Side-chain replacements in a minibinder against a Rho-like GTPase

The target is a putative Rho-like small GTPase from Eurotiales.

Target sequence: MESPQDHKEVVTILLLGDPGCGKSTFLSAIKNIQARPRAETSYVPRRQLELLRDSDQPFLFDIRFSKKSFTLELYDTSSPDQHWSTLKPDVVLLAFDISNRETLDGLKKHGTGERIPVMMVGLKRDLRKEGEGIIYPQESYRIAQELRCDRYAECSAATGELMAETFEDLARLAGMTTTETGGQTQGGCVVC

Starting minibinder: MRKRLLFVRIFFSRDGEEPSEESRLQISFGVEAADSDEGAREVVREYKRVFGEESLVKVRWLN

Modelled complex:
């Protein structure tokens, strides 16, 4: 028996960023956090983390807020057989490595002029180095403004710092793109 | 002096309106600060100045 009544709103996310900036580890850490029961919220160390494989794309995350529920469908460009070049995402997630300035500079090529939400995320915050080439949050904010991002967050999959908070930001941003069946009480859908 | 990592979120207003949880641009990052009420207030004041005029930004401590 088919179950056609399982219509769920899907939010498609395209994750962009240079290879090696930590995208796969970030996604794997989030998937692990989401899969754990609430009573067992201890952060899993990176080397015990079950890594997502590129062949498992798109990565799916069920989101449940008090008033709405949807699925995040996330595509990462690290897979050799990606369909992301023809994808029309609802949200773009731009990732860079906080310890590697070249990965921040690499994000500048993704300015499009499209009016979809964009979140920028600084990965590997635990590796931020003192000295020449350090990337302070003020600089990341400036780049986020230039790229017209709606959110910027920093986190570390290695330490767990800000991982849950960063994912919550992404999920809330994604939720703003849902129609909520065109009639939510806190403002309703605006055709814009 | 004892320090800890504070999770800070900054909300920006547009066109002079008060920043709020509904602000479009929000940024989040960790700051090492003194582990005290005074330390947290100091971080809030510092980042209000760094990112804008007092009326144009709201700074929240999340942990």
């Amino acid at each position: 028996m088919e179950s056609p009544q399982d219509h769920k709103e899907v939010v498609t996310i395209l994750l962009l960023g240079d290879p090696g900036c930590g995208k796969s580890t970030f996604l794997s850490a989030i998937k692990n956090i989401q899969a754990r029961p609430r009573a067992e919220t201890s952060y899993v160390p990176r080397r015990q983390l079950e890594l997502l494989r590129d062949s498992d794309q798109p990565f799916l995350f069920d989101i449940r807020f008090s008033k709405k529920s949807f699925t995040l469908e996330l595509y990462d460009t690290s897979s050799p057989d990606q369909h992301w070049s023809t994808l029309k995402p609802d949200v773009v997630l731009l990732a860079f490595d906080i310890s590697n300035r070249e990965t921040l500079d690499g994000l500048k090529k993704h300015g499009t002029g499209e009016r979809i939400p964009v979140m920028m995320v600084g990965l590997k915050r635990d590796l931020r180095k003192e000295g020449e080439g350090i990337i302070y949050p003020q600089e990341s904010y400036r780049i986020a403004q230039e790229l017209r991002c709606d959110r910027y967050a920093e986190c570390s999959a290695a330490t767990g710092e800000l991982m849950a908070e960063t994912f919550e930001d992404l999920a809330r941003l994604a939720g703003m793109t849902t129609t909520e069946t065109g009639g939510q009480t806190q403002g309703g859908c605006v055709v814009c | 002096m004892r320090k800890r990592l504070l999770f800070v979120r900054i909300f920006f207003s547009r066109d002079g309106e008060e920043p709020s949880e509904e602000s479009r641009l929000q940024i989040s990052f960790g700051v090492e600060a003194a582990d005290s009420d005074e330390g947290a207030r100091e971080v809030v004041r510092e980042y209000k100045r760094v990112f804008g005029e007092e009326s144009l930004v709201k700074v929240r401590w999340l942990n």

All structures and binding outcomes here were computed, and none was measured.

1. In the L5D mutant, the predicted interaction with the target was weakened. L5, on the binder's first strand, had rested against target R125 and E161, whereas aspartate made no lasting contact. Charged side chains also have nonpolar stems, which leucine probably covered better. The starting design remained the incumbent.

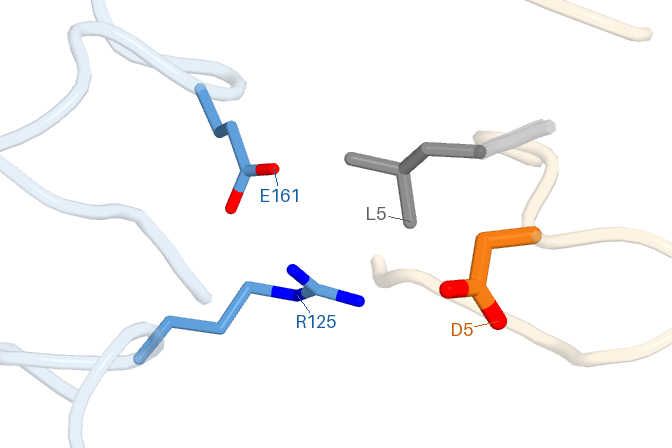
L5D beside target R125 and E161, with the old side chain gray, the new one orange and target residues blue. Throughout, dashed lines are the polar contacts of just the one model drawn; some don't hold up in repeat predictions, and the text doesn't count them.

2. Under G30E, the modelled affinity fell sharply. G30, on the binder's second strand, had made a backbone hydrogen bond to target R125. The mutant could not be placed reliably, so crowding by glutamate is only a plausible explanation. Glycine stayed.

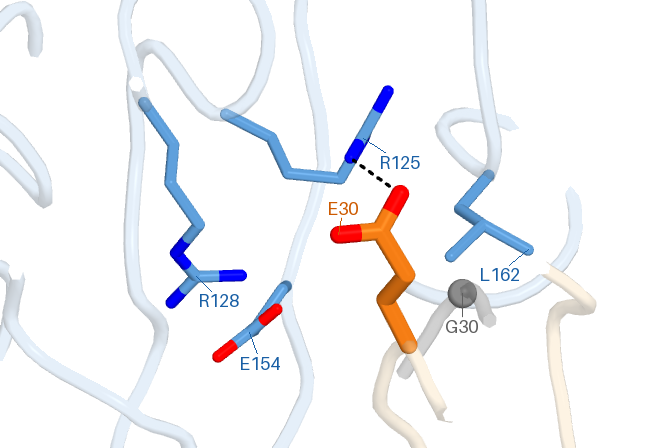
G30E with target R125, R128, E154 and L162.

3. Introducing F29Y was predicted to weaken binding, and it was discarded. Both rings lay against target P137 and E154 from the second strand, so the contacts do not explain the loss. The added hydroxyl may have been costly to bury.

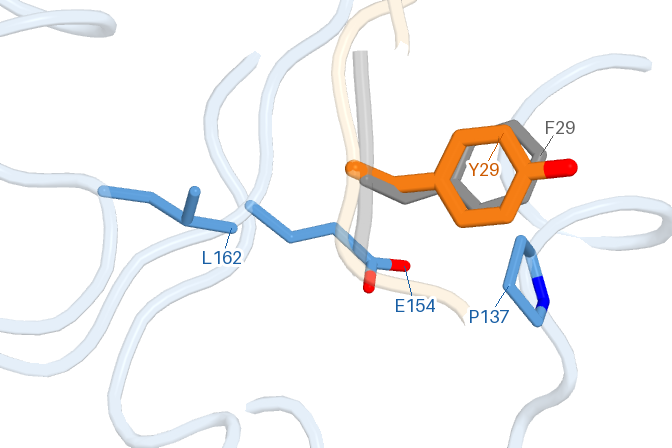
F29Y with target P137, E154 and L162.

4. For L5F+L25W, computed affinity was lower than the incumbent's. Binder F5 still touched target R125 but lost E161, while loop residue 25 exchanged target Y141 and D150 for C149. The larger rings may have fitted poorly, though neither can be blamed individually. Both leucines stayed.

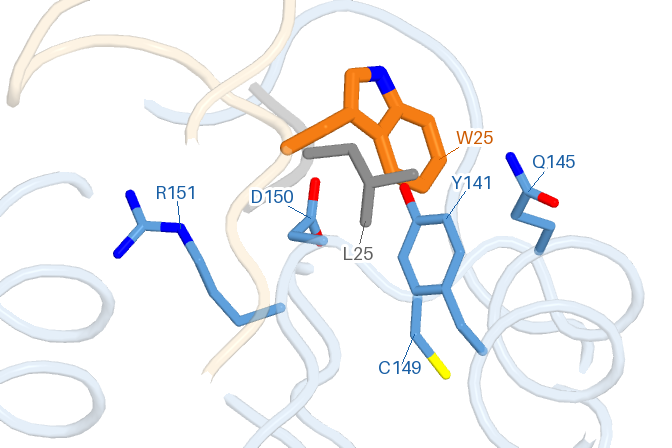
L25W with target Y141, Q145, C149, D150 and R151.

5. Following R24E+F51W, the complex showed impaired predicted binding. Binder loop residue R24 had formed a salt bridge with target D150, and helix residue F51 had touched target Q138 and Y141. The mutant docked differently, with E24 meeting target F65, S66 and R172, and W51 meeting A164 and F167. Charge reversal beside D150 could have driven the move, but its effect was not isolated. Neither replacement was kept.

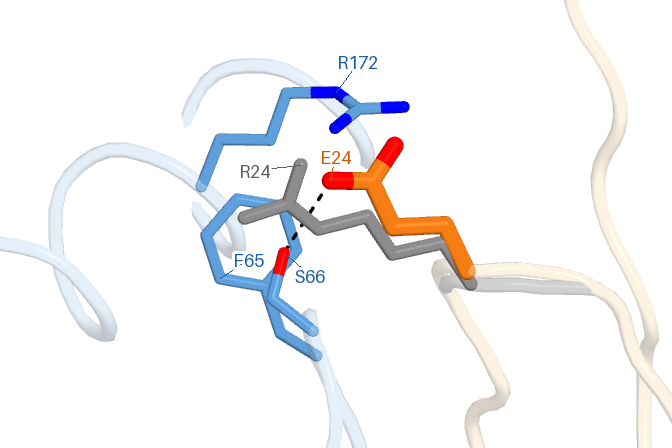
R24E with target F65, S66 and R172, the old binder superimposed on the new pose.

6. The binder bearing L25N underperformed the incumbent in the prediction. Asparagine hydrogen-bonded to the backbone of target D150 but gave up leucine's packing on Y141 and D150. New hydrogen bonds, here and elsewhere, apparently did not repay the lost nonpolar contact. L25 stayed.

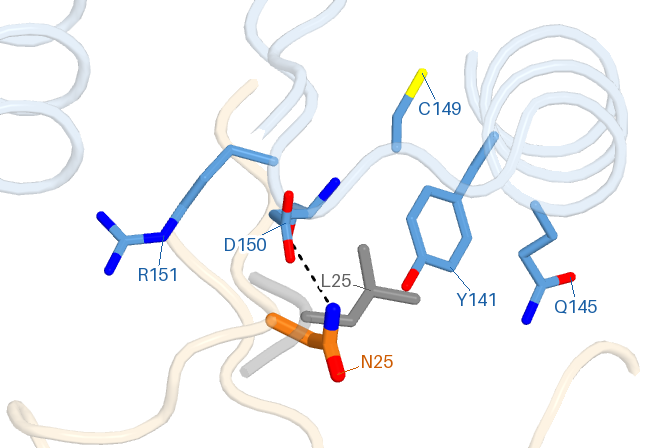
L25N with target Y141, Q145, C149, D150 and R151.

7. In the G30P mutant, the modelled interaction was greatly weakened, and no reliable pose emerged. Proline restricts the backbone and lacks an amide hydrogen, either of which could disrupt the strand near target R125. Together with G30E, this suggested a need for glycine's small size or flexibility. The incumbent stood.

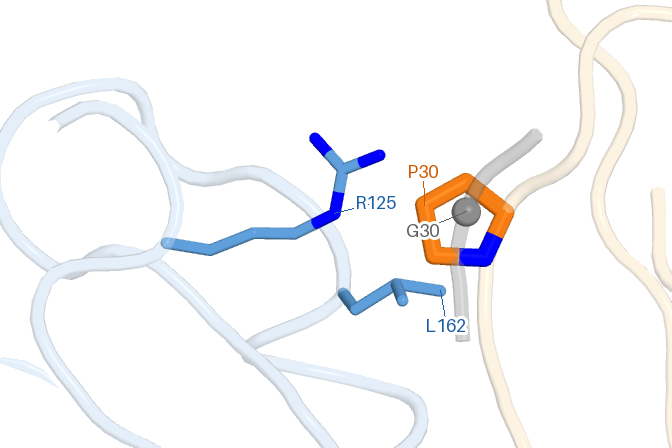
G30P with target R125 and L162.

8. Under L5D+R9E, predicted affinity dropped steeply, leaving no dependable pose. Binder R9, on the first strand, had formed a salt bridge with target D169. Since L5D alone had cost less, R9E probably added to the damage by bringing like charges together. Both were discarded.

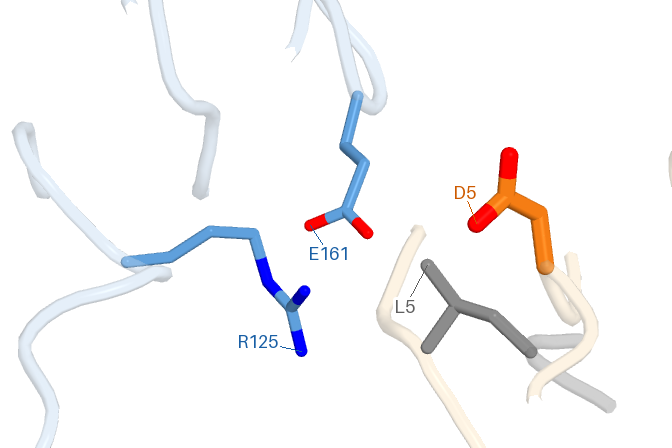
L5D with target R125 and E161, the mutant superimposed on the earlier design's pose.

9. Introducing F12W was predicted to improve binding, making this mutant the incumbent. The binder loop residue touched target Y141 before and after, and the broader indole may have covered it better. Elsewhere, binder S23, R24 and Q26 gained contacts with target R151, P117 and D169 respectively, while binder S28 lost its backbone bond to target E154. The benefit may thus have been partly indirect.

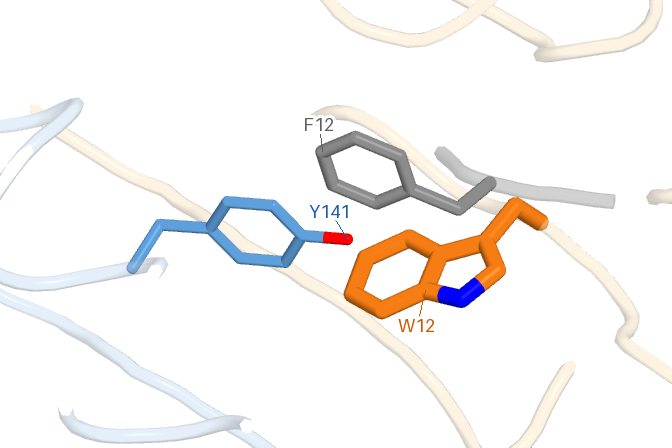
F12W with target Y141.

10. For I27F, computed affinity rose above the incumbent's, and the replacement was carried forward with W12. Isoleucine, on the second strand, had touched target Y141 and Y152. Phenylalanine kept both and reached A144, Q145 and R151, suggesting that it filled spare room between the target's helix and strand. The gain came despite loss of the salt bridge from binder R9 to target D169.

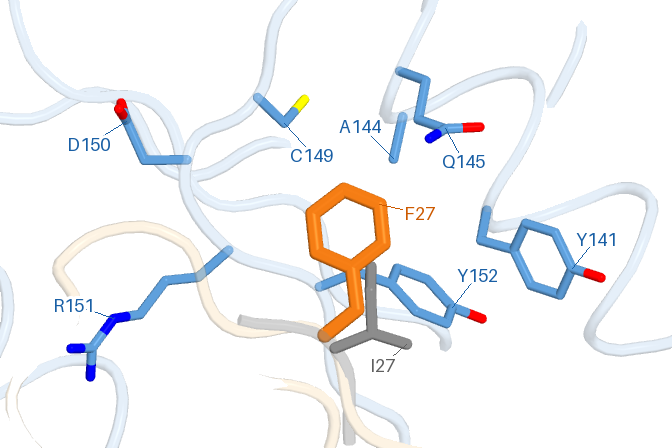
I27F with target Y141, A144, Q145, C149, D150, R151 and Y152.

11. Following F7Y, the complex showed poorer predicted binding, so the incumbent stood. Tyrosine kept this first-strand position's contact with target L162 and added E165. However, binder R14 and S28 lost hydrogen bonds to the backbone of target C149 and Y152 respectively, which may have outweighed the local gain.

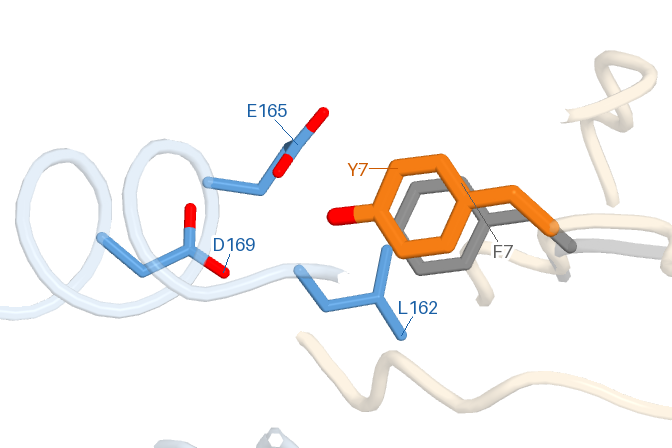
F7Y with target L162, E165 and D169.

12. The binder bearing E22D was predicted to underperform the incumbent and was dropped. Either acid in this loop only grazed target M176, offering no direct explanation. Shortening the side chain may have shifted the loop, as contacts changed elsewhere, including loss of binder V50's packing on target Y141.

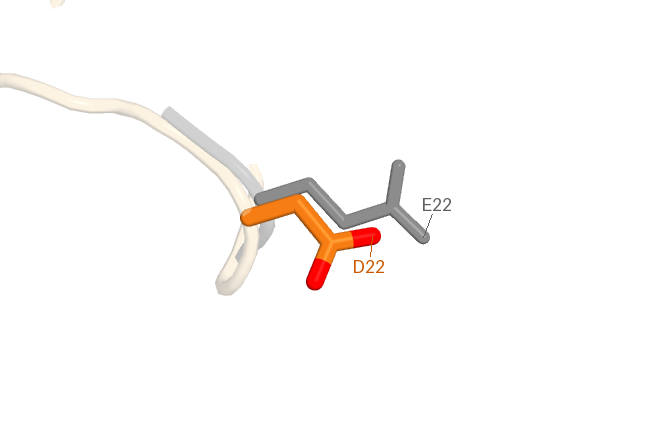
E22D, with no target residue near enough to draw.

13. In the W12A+E17Y mutant, the computed interaction was much weaker. In the incumbent, W12 lay against target Q145, and alanine made no lasting contact in its place. Binder loop position 17 had no stable contact with either side chain. Losing the indole is the likelier cause, although the replacements were not separated. Neither was kept.

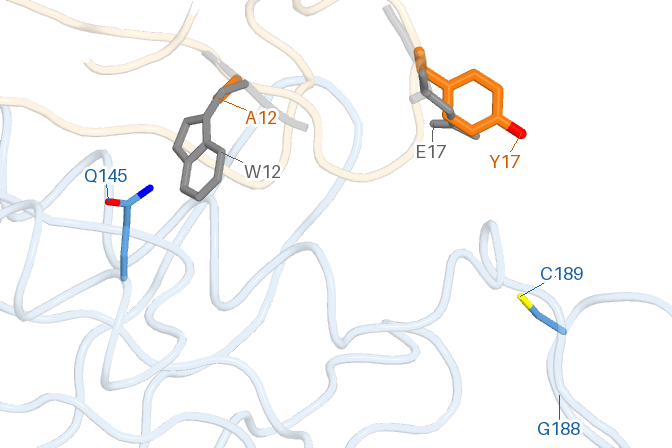
W12A+E17Y with target Q145, G188 and C189.

14. Under R60M, the predicted affinity declined. R60, on the binder's third strand, had formed a salt bridge with target E165, whereas uncharged methionine found no consistent partner. Positive charge seemed useful beside this acidic surface, and arginine stayed.

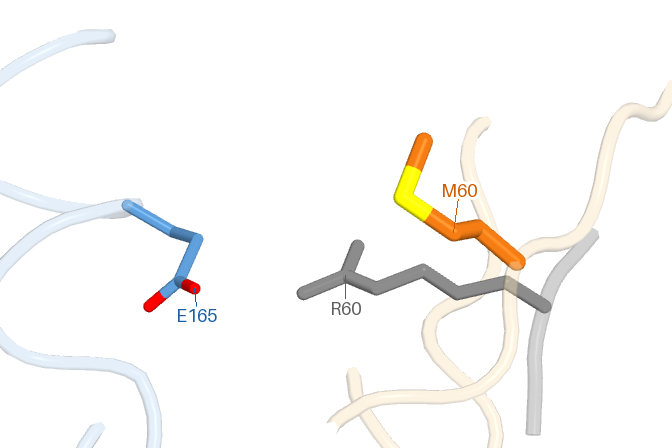
R60M with target E165.

15. Introducing F7Y+W61I was predicted to improve binding, and this mutant became the incumbent. Binder Y7 now touched target E161 and E165 as well as L162, and binder S28 and G30 gained backbone hydrogen bonds to target E154. Position 61, on the third strand, had no lasting target contact before or after. Because F7Y alone had lost to the same incumbent, W61I made the difference in this pairing, perhaps by letting the sheet settle differently. W61I was never tried alone.

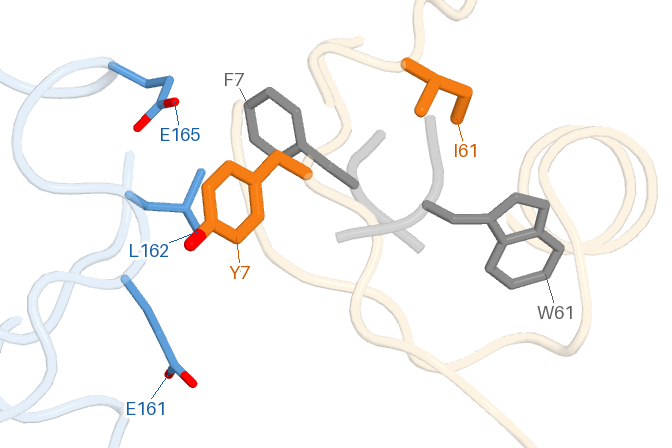
F7Y+W61I with target E161, L162 and E165.

The best design carried F7Y+F12W+I27F+W61I. It had a confidently modelled interface and was predicted to bind far better than the start.

Final sequence: MRKRLLYVRIFWSRDGEEPSEESRLQFSFGVEAADSDEGAREVVREYKRVFGEESLVKVRILN

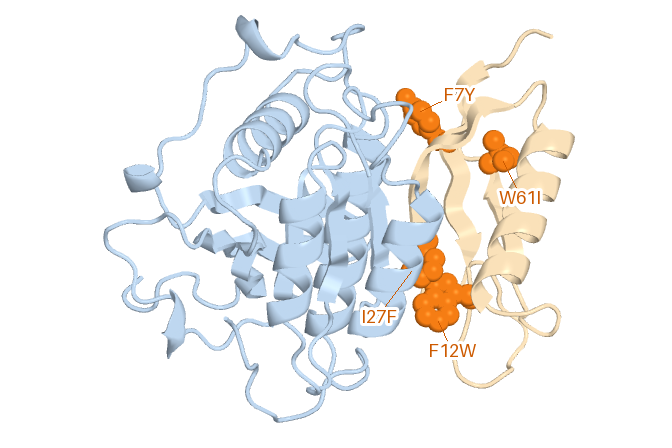
The final complex, with the target pale blue, the binder pale orange and side chains that differ from the start shown as orange spheres.

The predictions favor a binder that extends the target's sheet, with binder Q26 and S28 making backbone hydrogen bonds to target D150, Y152 and E154, and glycine retained at binder position 30. Alongside that strand, they favor nonpolar and aromatic side chains against the target helix bearing Y141 and Q145. Binder W12, F27, F29, V50 and F51 supplied these, with L25 nearby against target D150.

Near target E161 and L162, the models prefer leucine at binder position 5, and tyrosine at 7 only when accompanied by I61. They also favor keeping binder R24 opposite target D150, and R9 and R60 near target E165 and D169, although only R24 retained its salt bridge in the final model.

The predictions argue against glutamate or proline at binder position 30, tyrosine at 29, asparagine at 25, aspartate at 5 or 22, and methionine at 60. On the weaker evidence of paired replacements, they also discourage acids at 9 and 24, larger rings at 5, 25 and 51, and alanine at 12.